A methionine on a loop of the target, a thioesterase domain-containing protein from Alphaproteobacteria, sits among a cluster of side chains from the binder, a nanobody. The structures and outcomes described here are unverified computational predictions, not measurements.

Target sequence: MTELSVTHPVVTRVAPAELGGPGAPLAEHCSAVAIAALREAVGAGFRMTSLALDVASHPLEDADVELTARIDKRARSIVFASVEARSGMRMVFSAQGLFSAASS

Starting binder: QVQLQESGGGLVQAGGSLRLSCAGSGRLDGLDALAWFRQAPGKEREFVSSIFRIGDSTVYRDSVKGRFTIARDNAANAVYLQMNSLKPEDTAVYYCAANDDALNREYWGQGTQVTVSS

Folding the sequences together gives this model.
Amino acid sequence: MTELSVTHPVVTRVAPAELGGPGAPLAEHCSAVAIAALREAVGAGFRMTSLALDVASHPLEDADVELTARIDKRARSIVFASVEARSGMRMVFSAQGLFSAASS
Amino acid sequence: QVQLQESGGGLVQAGGSLRLSCAGSGRLDGLDALAWFRQAPGKEREFVSSIFRIGDSTVYRDSVKGRFTIARDNAANAVYLQMNSLKPEDTAVYYCAANDDALNREYWGQGTQVTVSS
């Protein structure tokens, strides 16, 4: 089991303001945070080619938001990764990214 | 159906400690999140802390970080809130809560009073 078997989730934390808080999270803010988290988990050599994002409509709690990003599937030229953001006792946003090997 | 029952509340002096317990009538370890909320008279209910099933990751309200610790005990089928360095502003009814994403259900306890005197 080598570095090619990347199955450990990457956990980070962001303040509610980074998602557009207080109040309900904003999709523009959540997408930027999701993309950064997915790129960090996937690593160099891949370019994102699609993103699916679901954003909660309920207000954010006054607490950090925990992001967990993980590799769902890694093939030679394609990576699927996901990130879930949680705060309070609910999901705040979730995203899935498709990454393709970079030409360079 | 899961029923939640809190215990461990009471009167304590500022700077003191209390440990709240929450017992479930059904298994808690399959629920997506376990949490503590609190509500002081005349105020909205506010989040205190949670622990998620995935990764046992924990989240805290900023005002309680470093003073409160949430923990789950699957053998005892319980979740706890250790409350240290208590302040008068921590005075509230504390509620145990749980979320089951698959069933789209929240479960709430009846609450336990915590009173912190100065």
């Amino acid at each position: 089991m080598t570095e090619l078997s990347v199955t450990h989730p990457v956990v980070t934390r962001v303040a509610p303001a980074e998602l557009g808080g207080p109040g309900a999270p904003l999709a523009e803010h959540c997408s930027a945070v999701a993309i950064a988290a997915l790129r960090e988990a996937v690593g160099a050599g891949f370019r994102m080619t699609s993103l699916a994002l679901d954003v909660a409509s309920h207000p954010l709690e006054d607490a950090d938001v925990e992001l967990t990003a993980r590799i769902d599937k890694r093939a030679r030229s394609i990576v699927f990764a996901s990130v879930e953001a949680r705060s309070g006792m609910r999901m705040v946003f979730s995203a899935q990214g498709l990454f393709s090997a970079a030409s360079s | 159906q899961v029923q939640l029952q809190e215990s461990g509340g009471g009167l304590v002096q500022a700077g003191g400690s209390l440990r709240l317990s929450c017992a479930g009538s059904g298994r808690l370890d399959g629920l997506d999140a376990l949490a503590w909320f609190r509500q002081a008279p005349g105020k909205e209910r506010e989040f205190v802390s949670s622990i998620f099933r995935i990764g046992d990751s924990t989240v805290y309200r900023d005002s309680v970080k470093g003073r409160f610790t949430i923990a789950r005990d699957n053998a005892a089928n319980a979740v706890y809130l250790q409350m240290n360095s208590l302040k008068p502003e921590d005075t509230a009814v504390y509620y145990c809560a749980a979320n089951d994403d698959a069933l789209n259900r929240e479960y709430w306890g009846q609450g336990t009073q915590v009173t912190v005197s100065s």

Numbering is sequential along each chain, with no antibody scheme applied. The methionine is target Met89, flanked by Gly88, Arg86 and Arg90. The binder's framework and its CDR1, CDR2 and CDR3 loops all meet it, while CDR2 also reaches target Arg13 and Glu66 on nearby strands. Substitutions are always in the binder, and each mutant is compared with the parent sequence, the best design so far.

The first mutant is Phe52→Trp/Ala97→Tyr. Phe52 in CDR2 rests on target Arg86 and Met89, and Ala97 in CDR3 on Met89. Compared with the parent sequence, it shows a large predicted loss of affinity. No reliable pose emerges, perhaps because the larger rings crowd the methionine.

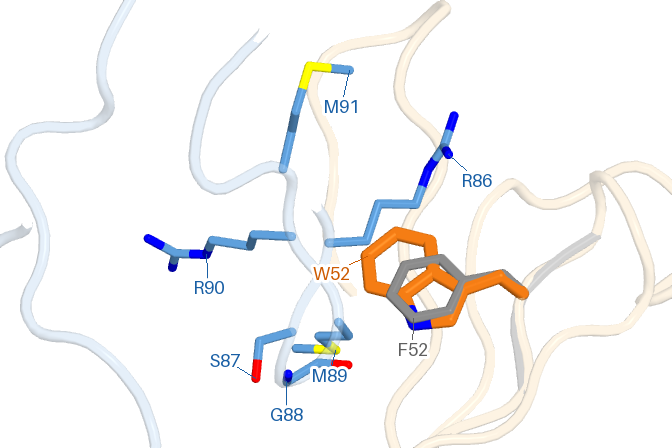
Phe52→Trp overlaid on the parent pose near target Arg86 and Met89, with the old side chain gray, the new one orange and target residues blue. Dashes in these pictures mark polar contacts in a single prediction; the text goes by what most predictions agree on, which may be fewer bonds.

Ala33→Glu/Phe52→His alters a CDR1 alanine touching target Met89, along with the same phenylalanine. Modelled with the target, this is seemingly a much weaker binder. Its placement is uncertain, and polar groups may be poor company for a greasy methionine.

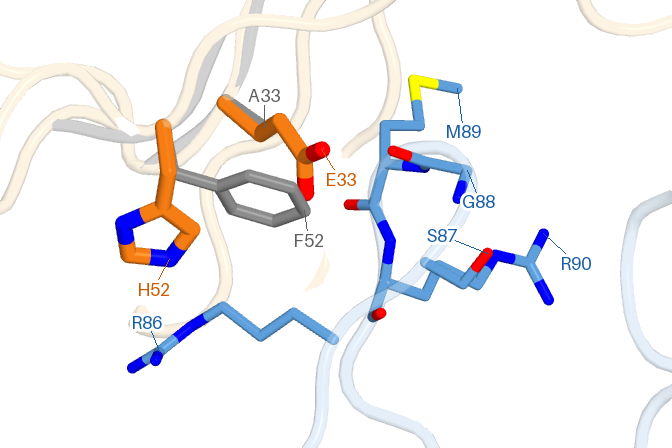
Ala33→Glu/Phe52→His overlaid on the parent pose near target Arg86 and Met89.

Ala35→Arg/Ala97→Arg replaces two small side chains lying against target Met89. With these substitutions, binding is likely to be far poorer. The model finds no convincing complex, plausibly because long, charged arginines are hard to bury there.

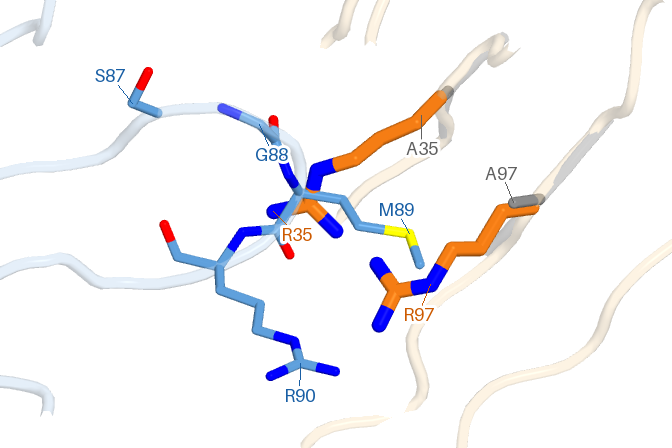
Ala35→Arg/Ala97→Arg overlaid on the parent pose near target Met89 and Arg90.

In Ser57→Tyr/Thr58→Tyr, the original CDR2 serine hydrogen-bonds to target Glu66, and the threonine's backbone to target Arg13. The predicted advantage goes to the parent sequence. Tyr57 keeps the Glu66 bond and leans on target Thr68 and Arg86, but Tyr58 only grazes Glu66. The binder shifts, possibly to accommodate the rings, and its framework loses contact with target Glu61, Asp62 and Ala63.

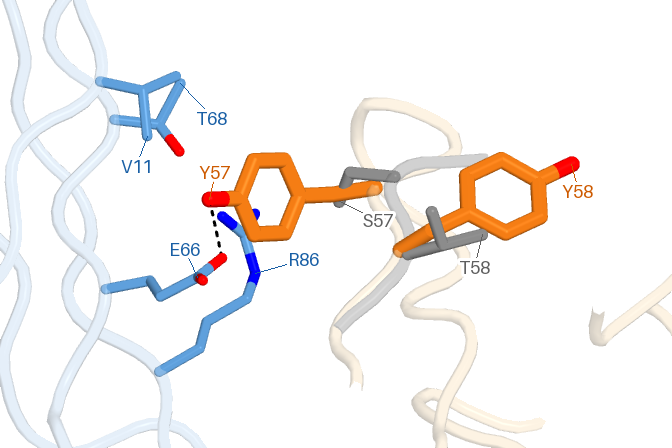
Ser57→Tyr/Thr58→Tyr near target Glu66, Thr68 and Arg86, with the parent overlaid on the new pose.

Phe52→Asp/Glu106→Ile changes the ring on target Arg86 and Met89, plus a CDR3 glutamate that touches Met89 and forms a salt bridge with target Arg90. Predicted affinity falls sharply. There is no dependable pose, and losing both nonpolar packing and a charge pair may be responsible.

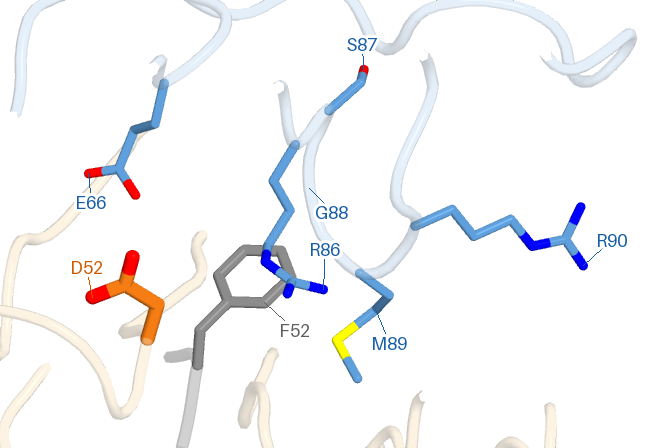
Phe52→Asp near target Glu66, Arg86 and Met89.

Ser50→Tyr/Asn99→Ile replaces two hydrogen-bonding residues: Ser50 in CDR2 bonds to the backbone of target Gly88, and Asn99 in CDR3 to that of Met89, whose side chain it also meets. The modelled mutant appears to bind far more weakly. Its pose is unresolved, but isoleucine cannot supply that side-chain bond, and tyrosine may be too long.

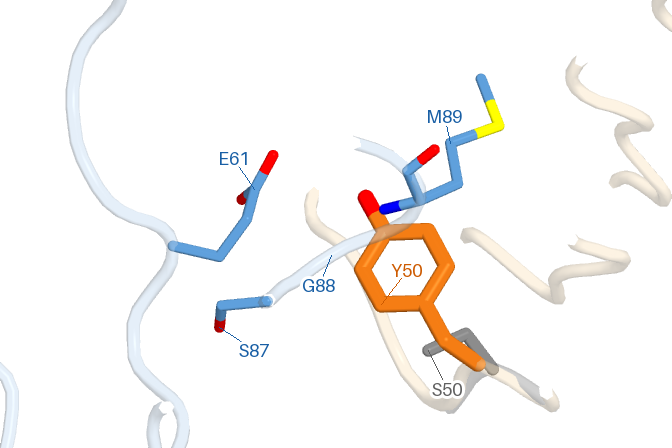
Ser50→Tyr overlaid on the parent pose near target Gly88 and Met89.

Phe52→Lys/Ser57→Pro changes the partners of target Arg86, Met89 and Glu66. Binding is expected to be much poorer. No trustworthy complex forms. Lysine might be repelled by Arg86, while proline lacks a hydroxyl and constrains the loop.

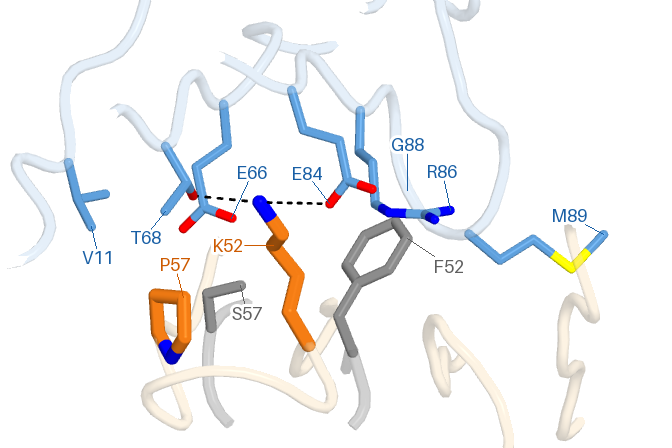
Phe52→Lys/Ser57→Pro near target Glu66, Arg86 and Met89.

Ser57→Asp/Glu106→Phe swaps the residues paired with target Glu66 and Arg90. The prediction heavily favors the parent sequence. The mutant cannot be placed with confidence, perhaps because aspartate faces another acid and phenylalanine cannot form a salt bridge.

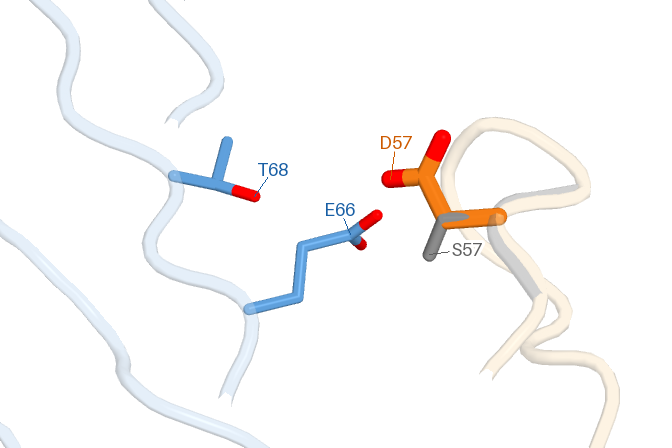
Ser57→Asp overlaid on the parent pose near target Glu66 and Thr68.

Ser50→Phe/Ser57→Arg enlarges the serines bonded to target Gly88 and Glu66. Relative to the parent sequence, computed affinity drops steeply. No clear pose results. Arginine could in principle pair with Glu66, but either new side chain may lack room.

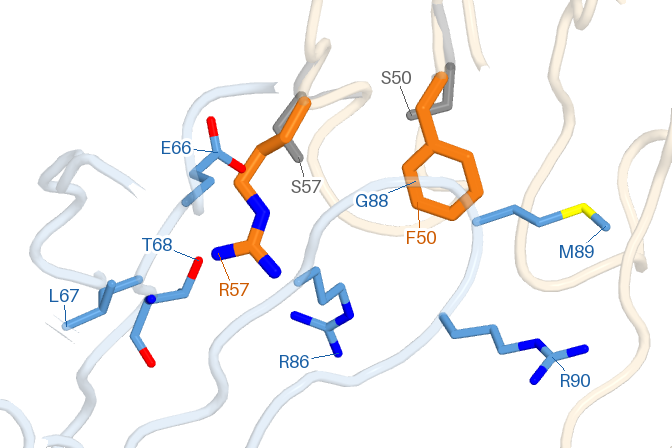
Ser50→Phe/Ser57→Arg overlaid on the parent pose near target Glu66 and Gly88.

Ser50→Asn/Ser57→Lys keeps those same partners of target Gly88 and Glu66 polar. In the model, this is seemingly a far weaker binder. Its position is again uncertain, suggesting that polarity is not enough without a suitable length and shape.

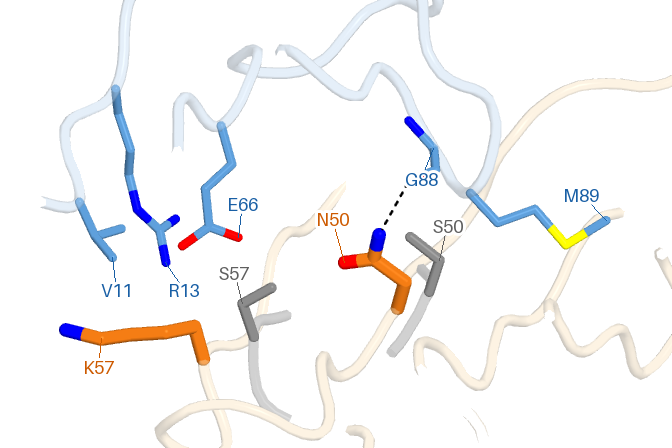
Ser50→Asn/Ser57→Lys near target Arg13, Glu66 and Gly88.

Ser57→Tyr/Ala97→Val alters the contacts with target Glu66 and Met89. With this pair, binding is likely to be far poorer. No credible pose is found. Since Tyr57 allowed one when paired with Tyr58, suspicion falls on valine crowding the methionine, though its effect is not isolated.

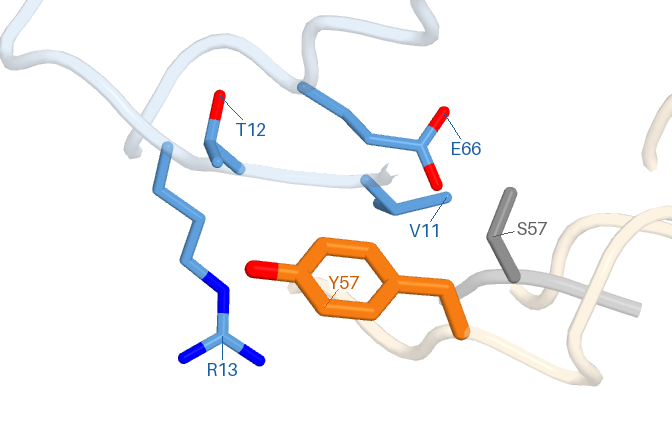
Ser57→Tyr near target Val11, Arg13 and Glu66.

Asp56→Gly/Asn99→Leu changes a CDR2 residue with no stable target contact and the asparagine bonded to the target's Met89 backbone. The parent sequence has the predicted edge. Gly56 makes no steady contact either, and Leu99 meets Met89 without the hydrogen bond. Binder Phe52 trades Met89 for Glu66, and binder Asp101 gains a salt bridge with target Arg86, which apparently does not compensate.

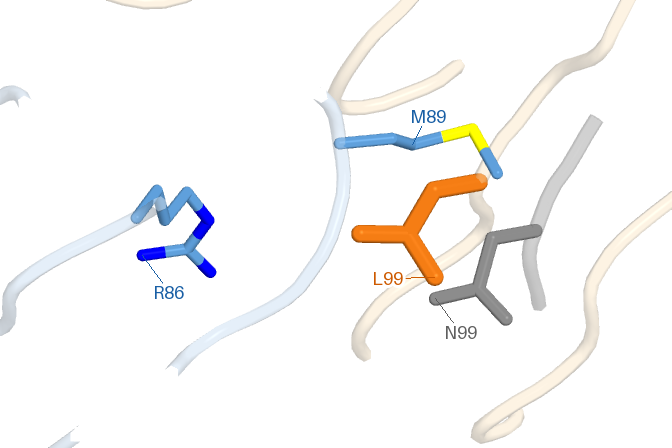
Asn99→Leu near target Arg86 and Met89.

Phe52→Ala/Ala97→Leu shrinks one neighbor of target Met89 and enlarges another. Against the parent sequence, the mutant shows a large predicted loss of affinity. No firm pose emerges, so bulk removed at one position probably cannot simply be restored at the other.

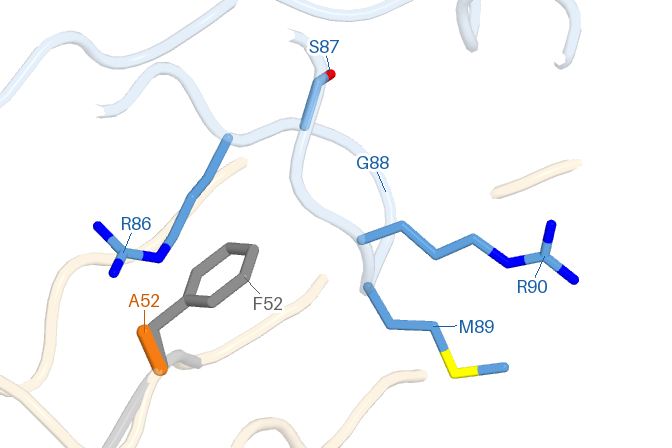
Phe52→Ala overlaid on the parent pose near target Arg86 and Met89.

Ala98→Val/Glu106→Tyr changes a CDR3 alanine that only brushes target Met89 and the glutamate paired with target Arg90. The modelled complex suggests a weaker binder. Val98 stays marginal, and Tyr106 still lies against Met89, leaving the lost salt bridge as the likeliest cause.

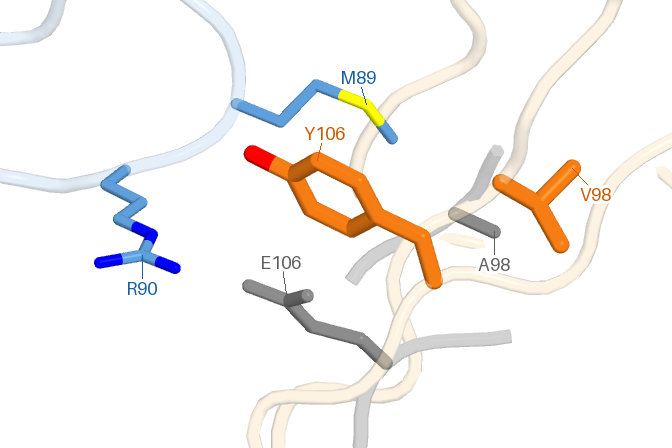
Ala98→Val/Glu106→Tyr near target Met89 and Arg90.

Gly55→Leu/Ala98→Tyr changes a CDR2 glycine with no lasting target contact and the same alanine at the fringe of target Met89. With these substitutions, binding is likely to be better. Leu55 reaches target Pro9, binder Ile54 now meets target Arg86, and Tyr98 hardly touches Met89. Added nonpolar contact is a plausible reason, although neither substitution is tested alone. This mutant becomes the parent sequence.

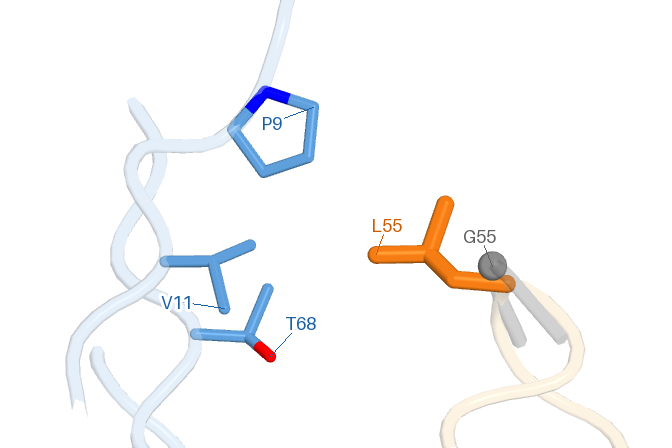
Gly55→Leu near target Pro9, Val11 and Thr68.

Leu55→Gly/Asn99→Leu removes the leucine on target Pro9 and replaces the asparagine, which now rests on target Met89 and Arg90. The predicted advantage lies strongly with the parent sequence. The pose shifts, Gly55 only skims target Val11, Leu99 makes only glancing contacts, and binder Phe52 leaves Met89. Loosening both loops together may explain the size of the loss.

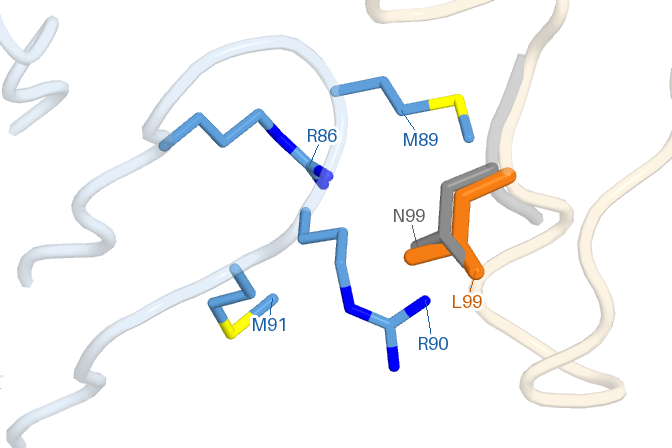
Asn99→Leu near target Arg86, Met89 and Arg90, with the parent overlaid on the new pose.

Phe52→Leu/Ile54→Val trims two CDR2 side chains. Phe52 currently touches target Arg86, Ser87, Met89 and Arg90, and Ile54 touches Arg86. Compared with the parent sequence, the mutant shows a predicted gain in affinity. Leu52 sits on target Glu66 and Arg86, and Val54 on target Pro9, Val11 and Thr68. Binder Asp32 and Asp101 form salt bridges with Arg86, and binder Ser57 bonds to target Arg13. The Ser50 bond to Gly88 and the bridge from binder Lys65 to target Asp64 are lost. Smaller nonpolar groups may let the loop settle against the strands. This is the new parent sequence.

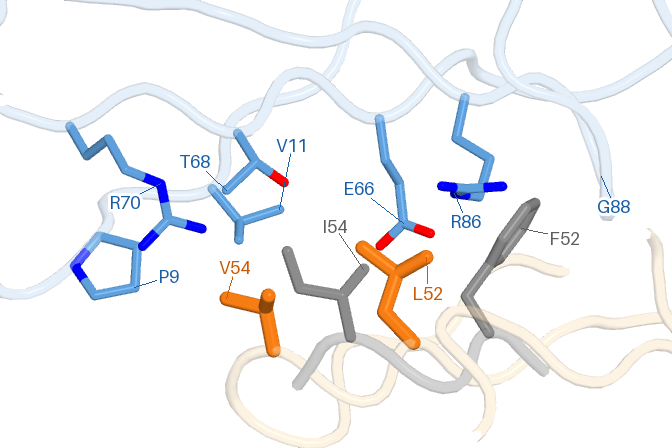
Phe52→Leu/Ile54→Val near target Pro9, Val11, Glu66, Thr68 and Arg86.

In Ser57→Ile/Asp101→Glu, the serine touches target Val11 and bonds to Arg13 and Glu66, while the CDR3 aspartate pairs with target Arg86 and touches Met91. As modelled, the mutant is seemingly a weaker binder. Glu101 keeps the salt bridge and bonds to the Met91 backbone, and binder Ser50 regains its Gly88 bond. Ile57, however, only packs against Val11 and Glu66, binder Thr58 loses its Arg13 bond, and binder Asn99 leaves Met89. These losses probably outweigh the gains.

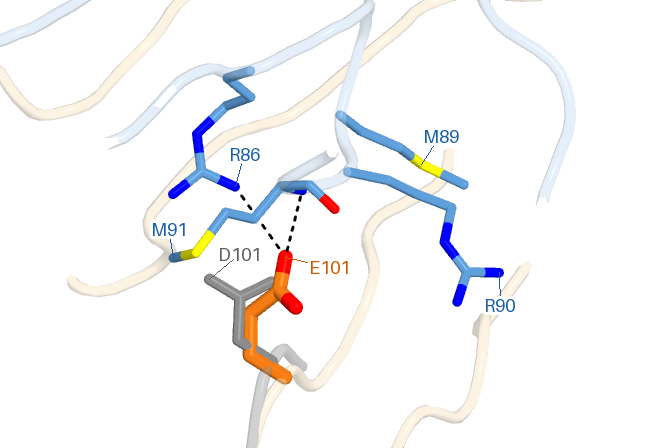
Asp101→Glu near target Arg86 and Met91.

Ser50→Arg/Asn104→Ala changes the serine lying against target Gly88 and a CDR3 asparagine that grazes target His58 and Arg90. Binding is expected to be far poorer. The model cannot settle on a pose, and an arginine crowding the target's loop seems the likelier cause.

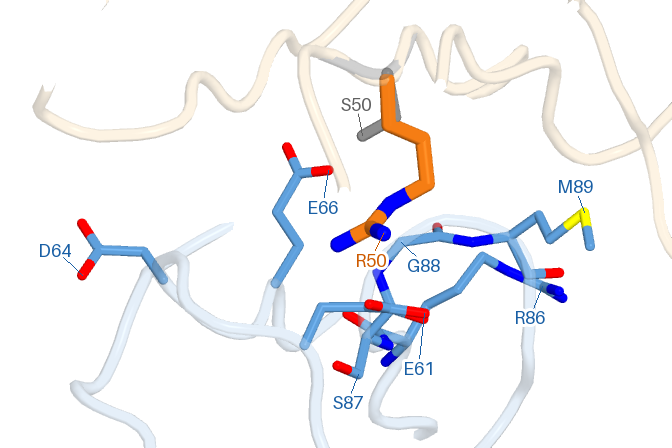
Ser50→Arg overlaid on the parent pose near target Glu61, Gly88 and Met89.

The best design overall carries Phe52→Leu/Ile54→Val/Gly55→Leu/Ala98→Tyr. It is predicted to bind far better than the starting nanobody, with a confidently modelled interface.

Final binder: QVQLQESGGGLVQAGGSLRLSCAGSGRLDGLDALAWFRQAPGKEREFVSSILRVLDSTVYRDSVKGRFTIARDNAANAVYLQMNSLKPEDTAVYYCAYNDDALNREYWGQGTQVTVSS

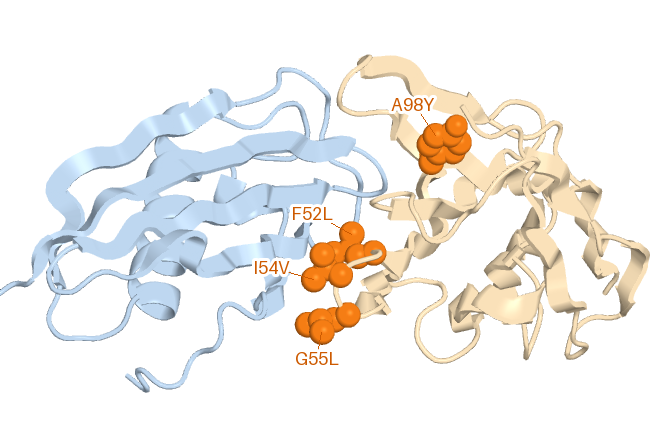
The whole final complex, with the target pale blue, the binder pale orange and side chains that differ from the start as orange spheres.

The predictions favor a snug pocket for target Met89, lined by binder Phe37, Ala97, Asn99, Glu106 and Trp108, with binder Phe47 covering target Glu61, Ala63 and Gly88. They also favor aliphatic side chains at binder positions 52, 54 and 55: Leu52 against target Glu66 and Arg86, and Val54 and Leu55 on the patch around target Val11. The target's arginines suit acidic partners, with binder Asp32 and Asp101 at Arg86 and Glu106 at Arg90. Small serines suit binder position 50, beside target Gly88, and position 57, whose hydroxyl can bond to target Arg13 and Glu66.

The predictions argue against enlarging binder Ala97 or Ser50, adding charge around the methionine, putting polar residues or extremes of size at position 52, and replacing Ser57, Asn99 or Glu106 with nonpolar residues. Because every substitution comes with a partner, these preferences remain inferences from pairs.